# Mutating a nanobody against a DinB-like protein

The target is a DinB-like domain-containing protein from the Terrabacteria group. Its binding site is largely helical, bordered by strands and loops, and mixes hydrophobic and charged residues.

Target sequence: MSDLVAEQSRIADRTLTAVEELLRTIDDGDLHVADPGGGWTGATVVSHMTLAGLLWVADIARLQADPELDFFYREEIGHDTIGAIPPTAAEAADKIASLRRTMVSTMPNHTPEILERSVEITTLGRMTVAEWLPIIVGHVVHHRDQLHAVLKSRGKLPERFEVPEGHTGEDA

Starting nanobody: EVQLVESGGGLVQPGRSLTLSCAASGFTFSDLYLGWYRQAPGKQRELVAAINSYYTYYADSVKGRFTISRDNAKNSIYLQMNSLRPEDTALYYCAALNFDTLRGYWGQGTQVTVSS

Predicted complex (target, then binder):
């Protein structure tokens, strides 16, 4: 496994572990509290991040299965693509735990041959898998931060989960 | 809408340094994945360095020579390029991805030429 893939795997693993732990400490009501600005609830954030992460895993499997595949259509399934809404904090935590296991266990599928594959992605143009992988893992980190912000805006983020702005605790 | 403007390219001798800048507008910086890419004549574009709120990434060919940084107050990222080599000659692009829409944006590019 390349240094790139190992680093991205570690980031995804630590990020999703922390999200799962948070979700196992909040109440179901906390999960469903909306951002005062009319944004997503924590439940919606969890649904979106699990769907987006699983789509990436499926994309890699499709590239492995089809050496001629070089196009993914992503424009209409970005932010507005929302999967099943978890009704409880425990179900939300289970979704995140499952995503974590799936993403981490499939990181070795980013072989040197797969990393060099060039793919047209409608939202970003032509990219290699090596170029796209940090974006997908960065998306997971972004939505962890969004979940924290949603909970904090309603006074529902437990103090022990607070992270200084722009810091994940994983750089040290 | 997000707009990206690169600056700082030029002609330099091998072993010298340049700093590239990319100014973004249209979003707060914390909402974006940001990267520097380059394309040499006759080659595919490659990722050089990337930064988000949480990590940095460098291509192996530039590790230890290039440093990416960000200034959230100015909505800008920078690429400090040290110990430049002729093979670093390329058009350098700033790129951003909006994490909420997954829509990508590219700047116009700035030319870096390393020649003796």
């Amino acid at each position: 496994m390349s240094d790139l893939v190992a680093e991205q795997s570690r980031i995804a693993d630590r990020t999703l572990t922390a999200v799962e732990e948070l979700l196992r400490t909040i109440d179901d009501g906390d999960l469903h509290v909306a951002d005062p600005g009319g944004g997503w609830t924590g439940a919606t954030v969890v649904s979106h991040m699990t769907l987006a992460g699983l789509l990436w895993v499926a994309d890699i499997a499709r590239l492995q299965a089809d050496p001629e595949l070089d196009f993914f259509y992503r424009e209409e399934i970005g932010h507005d693509t929302i999967g099943a809404i978890p009704p409880t904090a425990a179900e939300a935590a289970d979704k995140i735990a499952s995503l974590r296991r799936t993403m981490v266990s499939t990181m070795p599928n980013h072989t040197p041959e797969i990393l060099e594959r060039s793919v047209e992605i409608t939202t970003l143009g032509r990219m290699t898998v090596a170029e796209w992988l940090p974006i997908i893992v960065g998306h997971v980190v972004h939505h962890r931060d969004q979940l924290h912000a949603v909970l904090k805006s309603r006074g529902k983020l437990p103090e022990r989960f607070e992270v200084p702005e722009g810091h994940t605790g994983e750089d040290a | 809408e997000v707009q990206l403007v690169e600056s700082g390219g030029g002609l330099v001798q091998p072993g010298r340094s340049l700093t590239l800048s990319c100014a973004a507008s249209g979003f707060t910086f914390s909402d974006l994945y940001l990267g520097w890419y380059r394309q040499a004549p006759g080659k595919q574009r490659e990722l050089v360095a990337a930064i988000n709120s949480y990590y940095t990434y460098y291509a192996d060919s530039v590790k230890g020579r290039f440093t990416i940084s960000r200034d959230n107050a100015k909505n800008s990222i920078y690429l400090q390029m040290n110990s430049l080599r002729p093979e670093d000659t390329a058009l350098y692009y700033c790129a951003a991805l909006n994490f909420d829409t997954l829509r990508g944006y590219w700047g116009q590019g700035t030319q870096v030429t390393v020649s003796s």

Nothing here is measured experimentally: all structures and binding effects are computational predictions. Numbering runs sequentially along each chain, without an antibody scheme, and residues belong to the binder unless called the target's.

## Round 1: Y55->H and G104->S

Problem: Is the nanobody a worse binder after Y55->H and G104->S than the running best, here the starting design?

Solution: Yes, it is predicted to bind worse. Y55 in CDR2 lies against target I11 and hydrogen-bonds to the backbone of target P134, while G104 in CDR3 pairs backbones with target T123. The variant cannot be placed reliably, so the cause is unclear. The starting design stays.

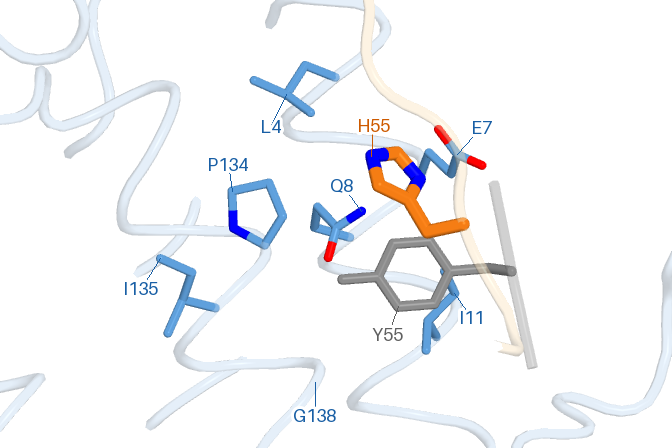
Y55->H near target I11 and P134, with the old side chain gray, the new one orange and target residues blue. Only one of the repeated predictions is pictured each time, with dashes for its possible hydrogen bonds; some don't hold up in repeat predictions, and the text doesn't count them.

## Round 2: Y54->D and D100->E

Problem: Is the Y54->D, D100->E variant worse at binding than the running best?

Solution: No, it is predicted to be better, and both mutations carry forward. In CDR2, position 54 trades packing against target V141 for a salt bridge with target R144. In CDR3, position 100 swaps a hydrogen bond to target H142 for a backbone pairing with target H79. Framework W106 loses its bond to the backbone of target L124. Matching charges plausibly helps, though neither mutation is tested alone.

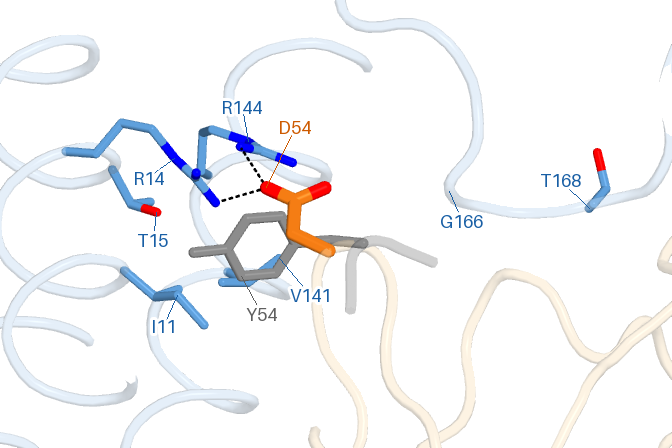
Y54->D beside target V141 and R144.

## Round 3: Y33->R and S53->M

Problem: Y33->R with S53->M: keep or toss, binding-wise?

Solution: Toss; predicted binding worsens greatly. Y33 in CDR1 covers target P134 and I135, and S53 in CDR2 grazes target V141, R144 and D145. No dependable binding mode emerges. A charge may suit that hydrophobic patch poorly, and methionine may be too bulky.

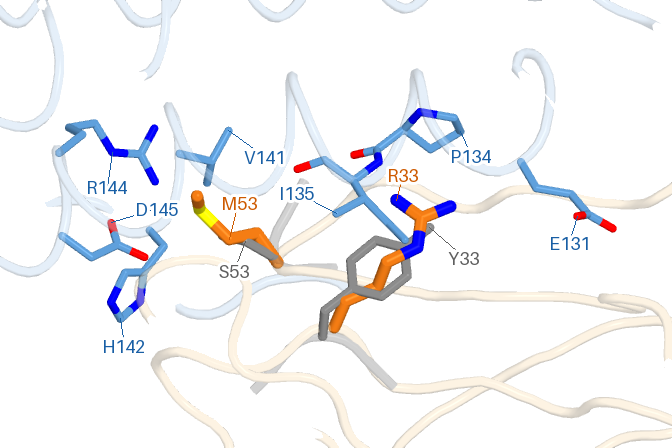
Y33->R and S53->M overlaid on the earlier pose, near target P134, I135 and D145.

## Round 4: E100->T and T101->H

Problem: Suppose E100->T and T101->H go into CDR3. What happens to binding?

Solution: Predicted binding decreases, so both are dropped. T100 only brushes target G78 and H79, without E100's backbone hydrogen bond. H101 gives up threonine's light contact with target H79 and T123. The loop appears less well anchored.

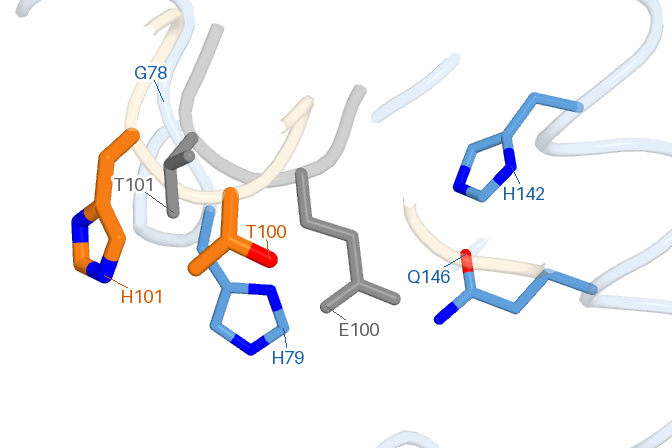
E100->T and T101->H near target G78, H79 and H142.

## Round 5: Y33->D and Y57->F

Problem: Verdict on Y33->D with Y57->F?

Solution: Strongly detrimental in the prediction, so neither stays. Y33 rests on target P134 and I135, and Y57 in CDR2 on target L4 and P134. The variant's placement is uncertain. Putting a carboxylate against nonpolar residues could be costly, but the hydroxyl removed at 57 may also matter.

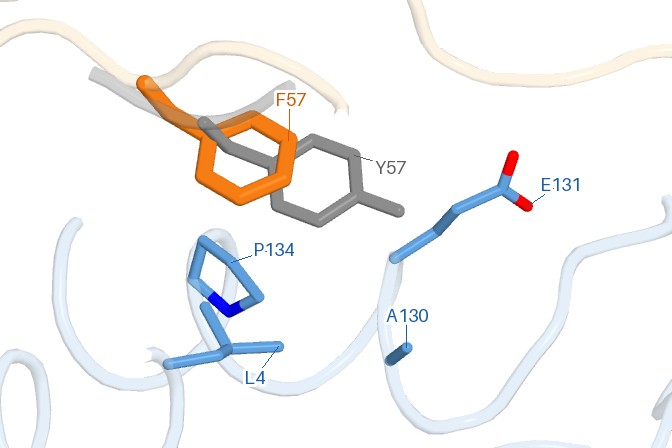
Y57->F near target L4, E131 and P134.

## Round 6: Y33->F and S53->A

Problem: Does Y33->F with S53->A favor or disfavor binding?

Solution: It disfavors modelled binding and is set aside. F33 keeps tyrosine's packing against target P134 and I135, and A53, like serine, skims target V141 and D145. Each mutation removes a hydroxyl, but such similar contacts do not explain the decline.

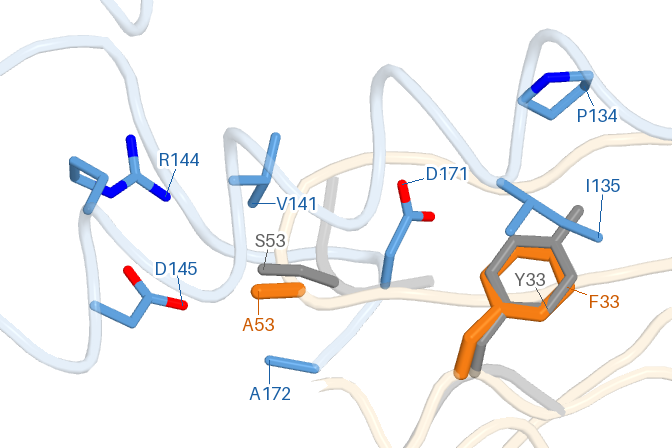
Y33->F and S53->A near target P134, I135 and D145.

## Round 7: Y55->M and F99->Q

Problem: Does the nanobody bind worse than the running best after Y55->M and F99->Q?

Solution: Yes, it is predicted to bind far worse, and both are discarded. Y55 meets target I11 and hydrogen-bonds to the backbones of target P134 and G138. F99 in CDR3 lies across target G138, H139 and H142. The variant has no trustworthy placement. Flexible chains may be poor substitutes for rings where the target's glycine leaves helix backbone exposed.

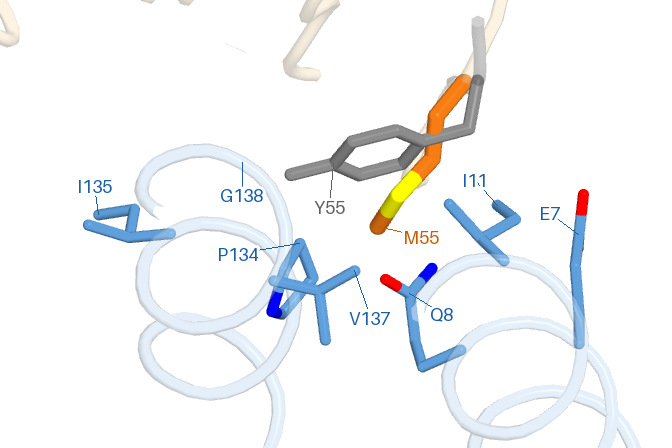
Y55->M overlaid on the earlier pose, near target I11, P134 and G138.

## Round 8: Y55->H and Y57->R

Problem: Is the Y55->H, Y57->R variant worse at binding than the running best?

Solution: Yes, it is computed to be much worse, so the running best stands. Together these tyrosines cover target L4, I11, P134 and G138. The new contacts cannot be established, but a smaller polar ring and a charged chain probably match this nonpolar surface less well.

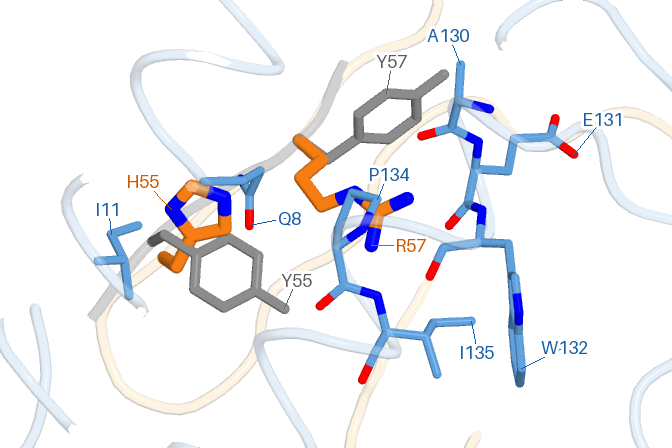
Y55->H and Y57->R overlaid on the earlier pose, near target I11, E131 and P134.

## Round 9: F99->L and E100->A

Problem: F99->L with E100->A: keep or toss?

Solution: Toss; predicted binding falls sharply. The pair removes the ring on target G138, H139 and H142 and shortens the residue that pairs backbones with target H79. Alanine could in principle keep that bond, but without a reliable structure the cause remains open.

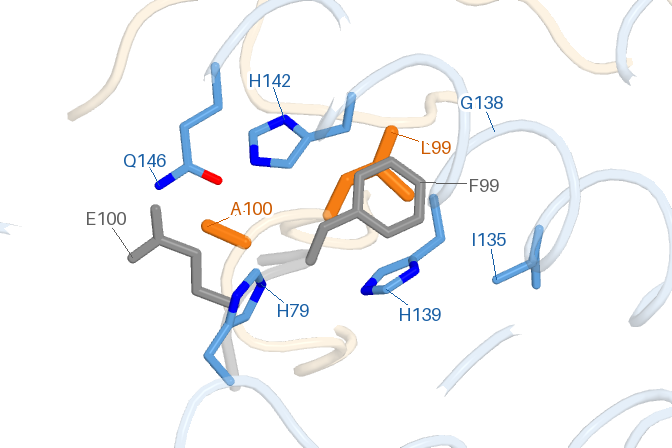
F99->L and E100->A near target H79, H139 and H142.

## Round 10: D54->P and Y55->R

Problem: What happens to binding if D54->P and Y55->R are introduced?

Solution: Modelled binding decreases, and neither is kept. P54 forfeits the salt bridge to target R144 and merely grazes target G166 and H167. R55 meets target T168 instead of I11 and G138. The nanobody shifts: W106 regains its bond to target L124, but Y33 leaves target P134 and Y57 leaves target L4. The cost seems to spread beyond the mutated positions.

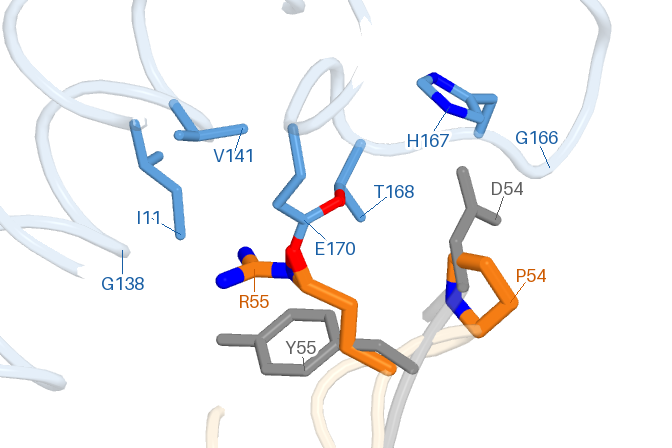
D54->P and Y55->R near target I11, H167 and T168, with the old binder overlaid on the new pose.

## Round 11: S53->A and Y57->L

Problem: Verdict on S53->A with Y57->L?

Solution: Detrimental to predicted binding, so both are dropped. A53 loses serine's faint contacts, and L57 keeps target P134 but exchanges target L4 for Q8. Framework Q44 gains contacts with target E116 and T128. However, D54's salt bridge breaks and D60 approaches the similarly negative target E7, which may outweigh those gains.

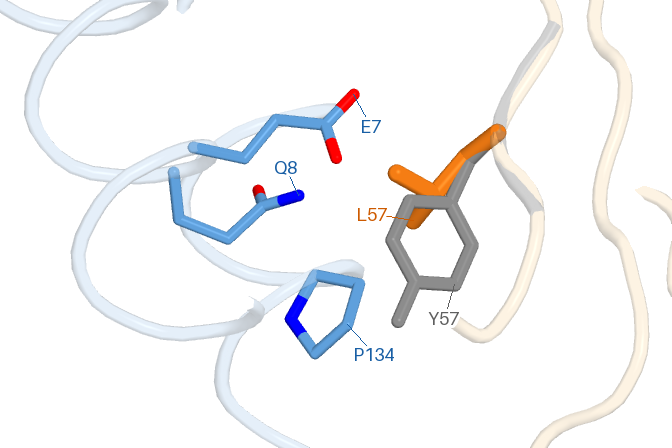
Y57->L near target E7, Q8 and P134, with the old binder overlaid on the new pose.

## Round 12: F99->L and E100->D

Problem: Does F99->L with E100->D favor or disfavor binding?

Solution: It disfavors predicted binding, and the running best holds. L99 retains target H139 and H142 but loses target G138. D100 keeps the backbone bond to target H79, packs against it and hydrogen-bonds to target H142. Meanwhile, L102 and G104 lose their bonds to target T123. The setback is milder than in round 9, so beside L99, aspartate serves better than alanine, perhaps through its polar contact.

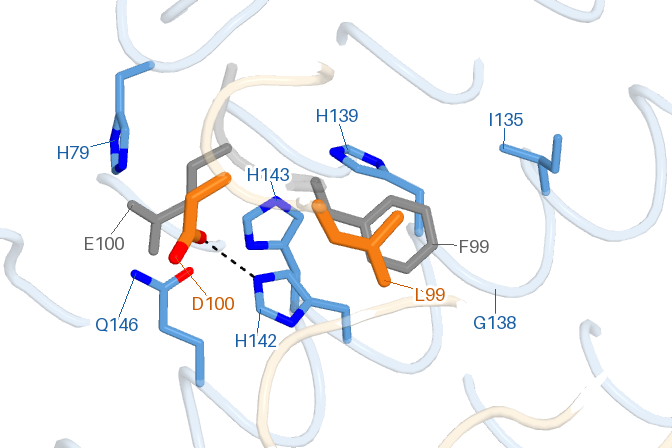
F99->L and E100->D near target H79, G138 and H142.

## Round 13: F99->Y and T101->L

Problem: Is the nanobody a worse binder than the running best after F99->Y and T101->L?

Solution: Yes, it is expected to bind worse, so neither carries forward. F99 sits against target G138, H139 and H142, while T101 lightly meets target H79 and T123. The variant's orientation is unresolved; either the added hydroxyl or the larger leucine might fit poorly.

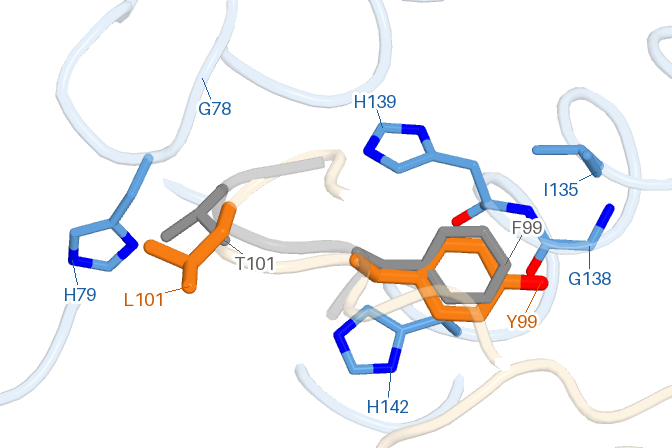
F99->Y and T101->L near target H79, H139 and H142.

## Round 14: F99->T and G104->N

Problem: Is the F99->T, G104->N variant worse at binding than the running best?

Solution: Yes, it is predicted to be far worse and is discarded. No convincing complex forms in the model. Threonine is probably too small to replace F99 across target G138, H139 and H142, and the fate of G104's backbone bond to target T123 is unknown.

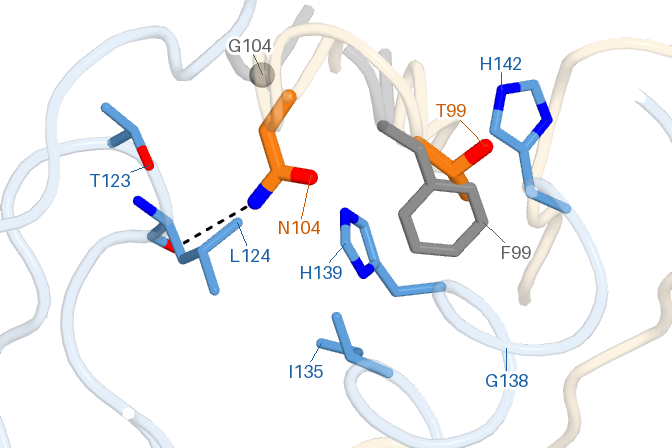
F99->T and G104->N near target T123, L124 and H139.

## Round 15: N52->V and G104->I

Problem: N52->V with G104->I: keep or toss?

Solution: Keep; predicted binding improves greatly. In CDR2, N52's hydrogen bond to the backbone of target G138 gives way to valine packing against target G138 and V141. I104 trades glycine's backbone bond to target T123 for packing against target L124. Y55 also gains a hydrogen bond to target T15, and T56 meets target H167. Burying more nonpolar surface probably helps, though the two contributions cannot be separated.

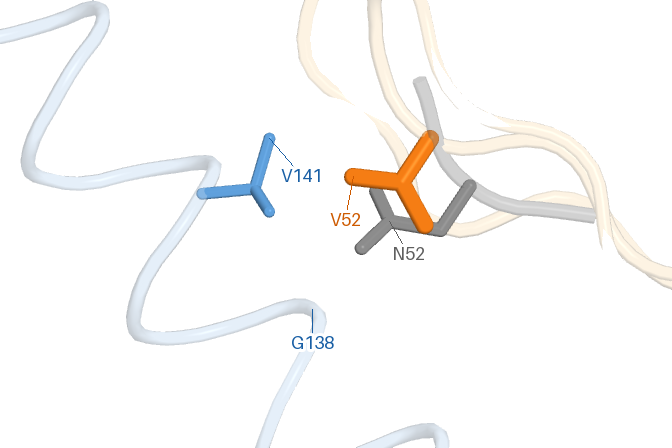
N52->V beside target G138 and V141.

## What this target wants

The overall best design carries N52->V, Y54->D, D100->E and G104->I. It is predicted to bind far better than the start, with a confidently modelled interface.

Final nanobody: EVQLVESGGGLVQPGRSLTLSCAASGFTFSDLYLGWYRQAPGKQRELVAAIVSDYTYYADSVKGRFTISRDNAKNSIYLQMNSLRPEDTALYYCAALNFETLRIYWGQGTQVTVSS

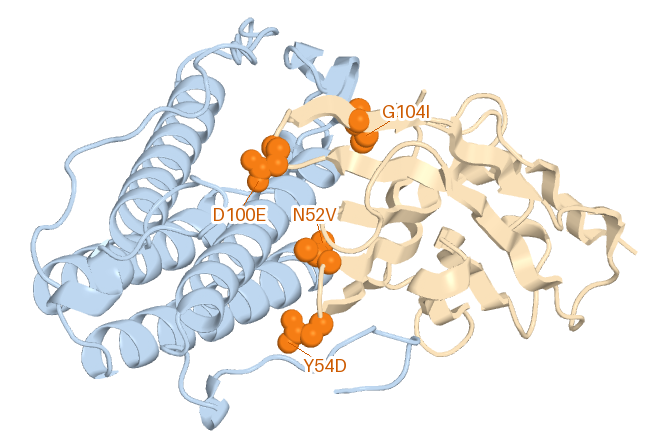
The final complex, with the target pale blue, the binder pale orange and side chains that differ from the start as orange spheres.

The predictions favor an aromatic core: Y33 on target P134 and I135, Y55 on target I11 and V141, Y57 on target L4 and E7, and F99 on target G138, H139 and H142. Branched hydrophobic residues extend it, with V52 on target G138 and V141, and L97 and I104 on target L124.

Around that core they favor matched polar groups: an acid at 54 for target R144, serine at 53 for target R144 and D145, and an acid at 100 for target H142.

They argue against shrinking or charging the aromatic positions, and even the pairs that swap tyrosine and phenylalanine lose ground. Losing the bridge to target R144 or bringing acids together also looks risky. Because mutations come in pairs, these preferences for individual positions remain inferences.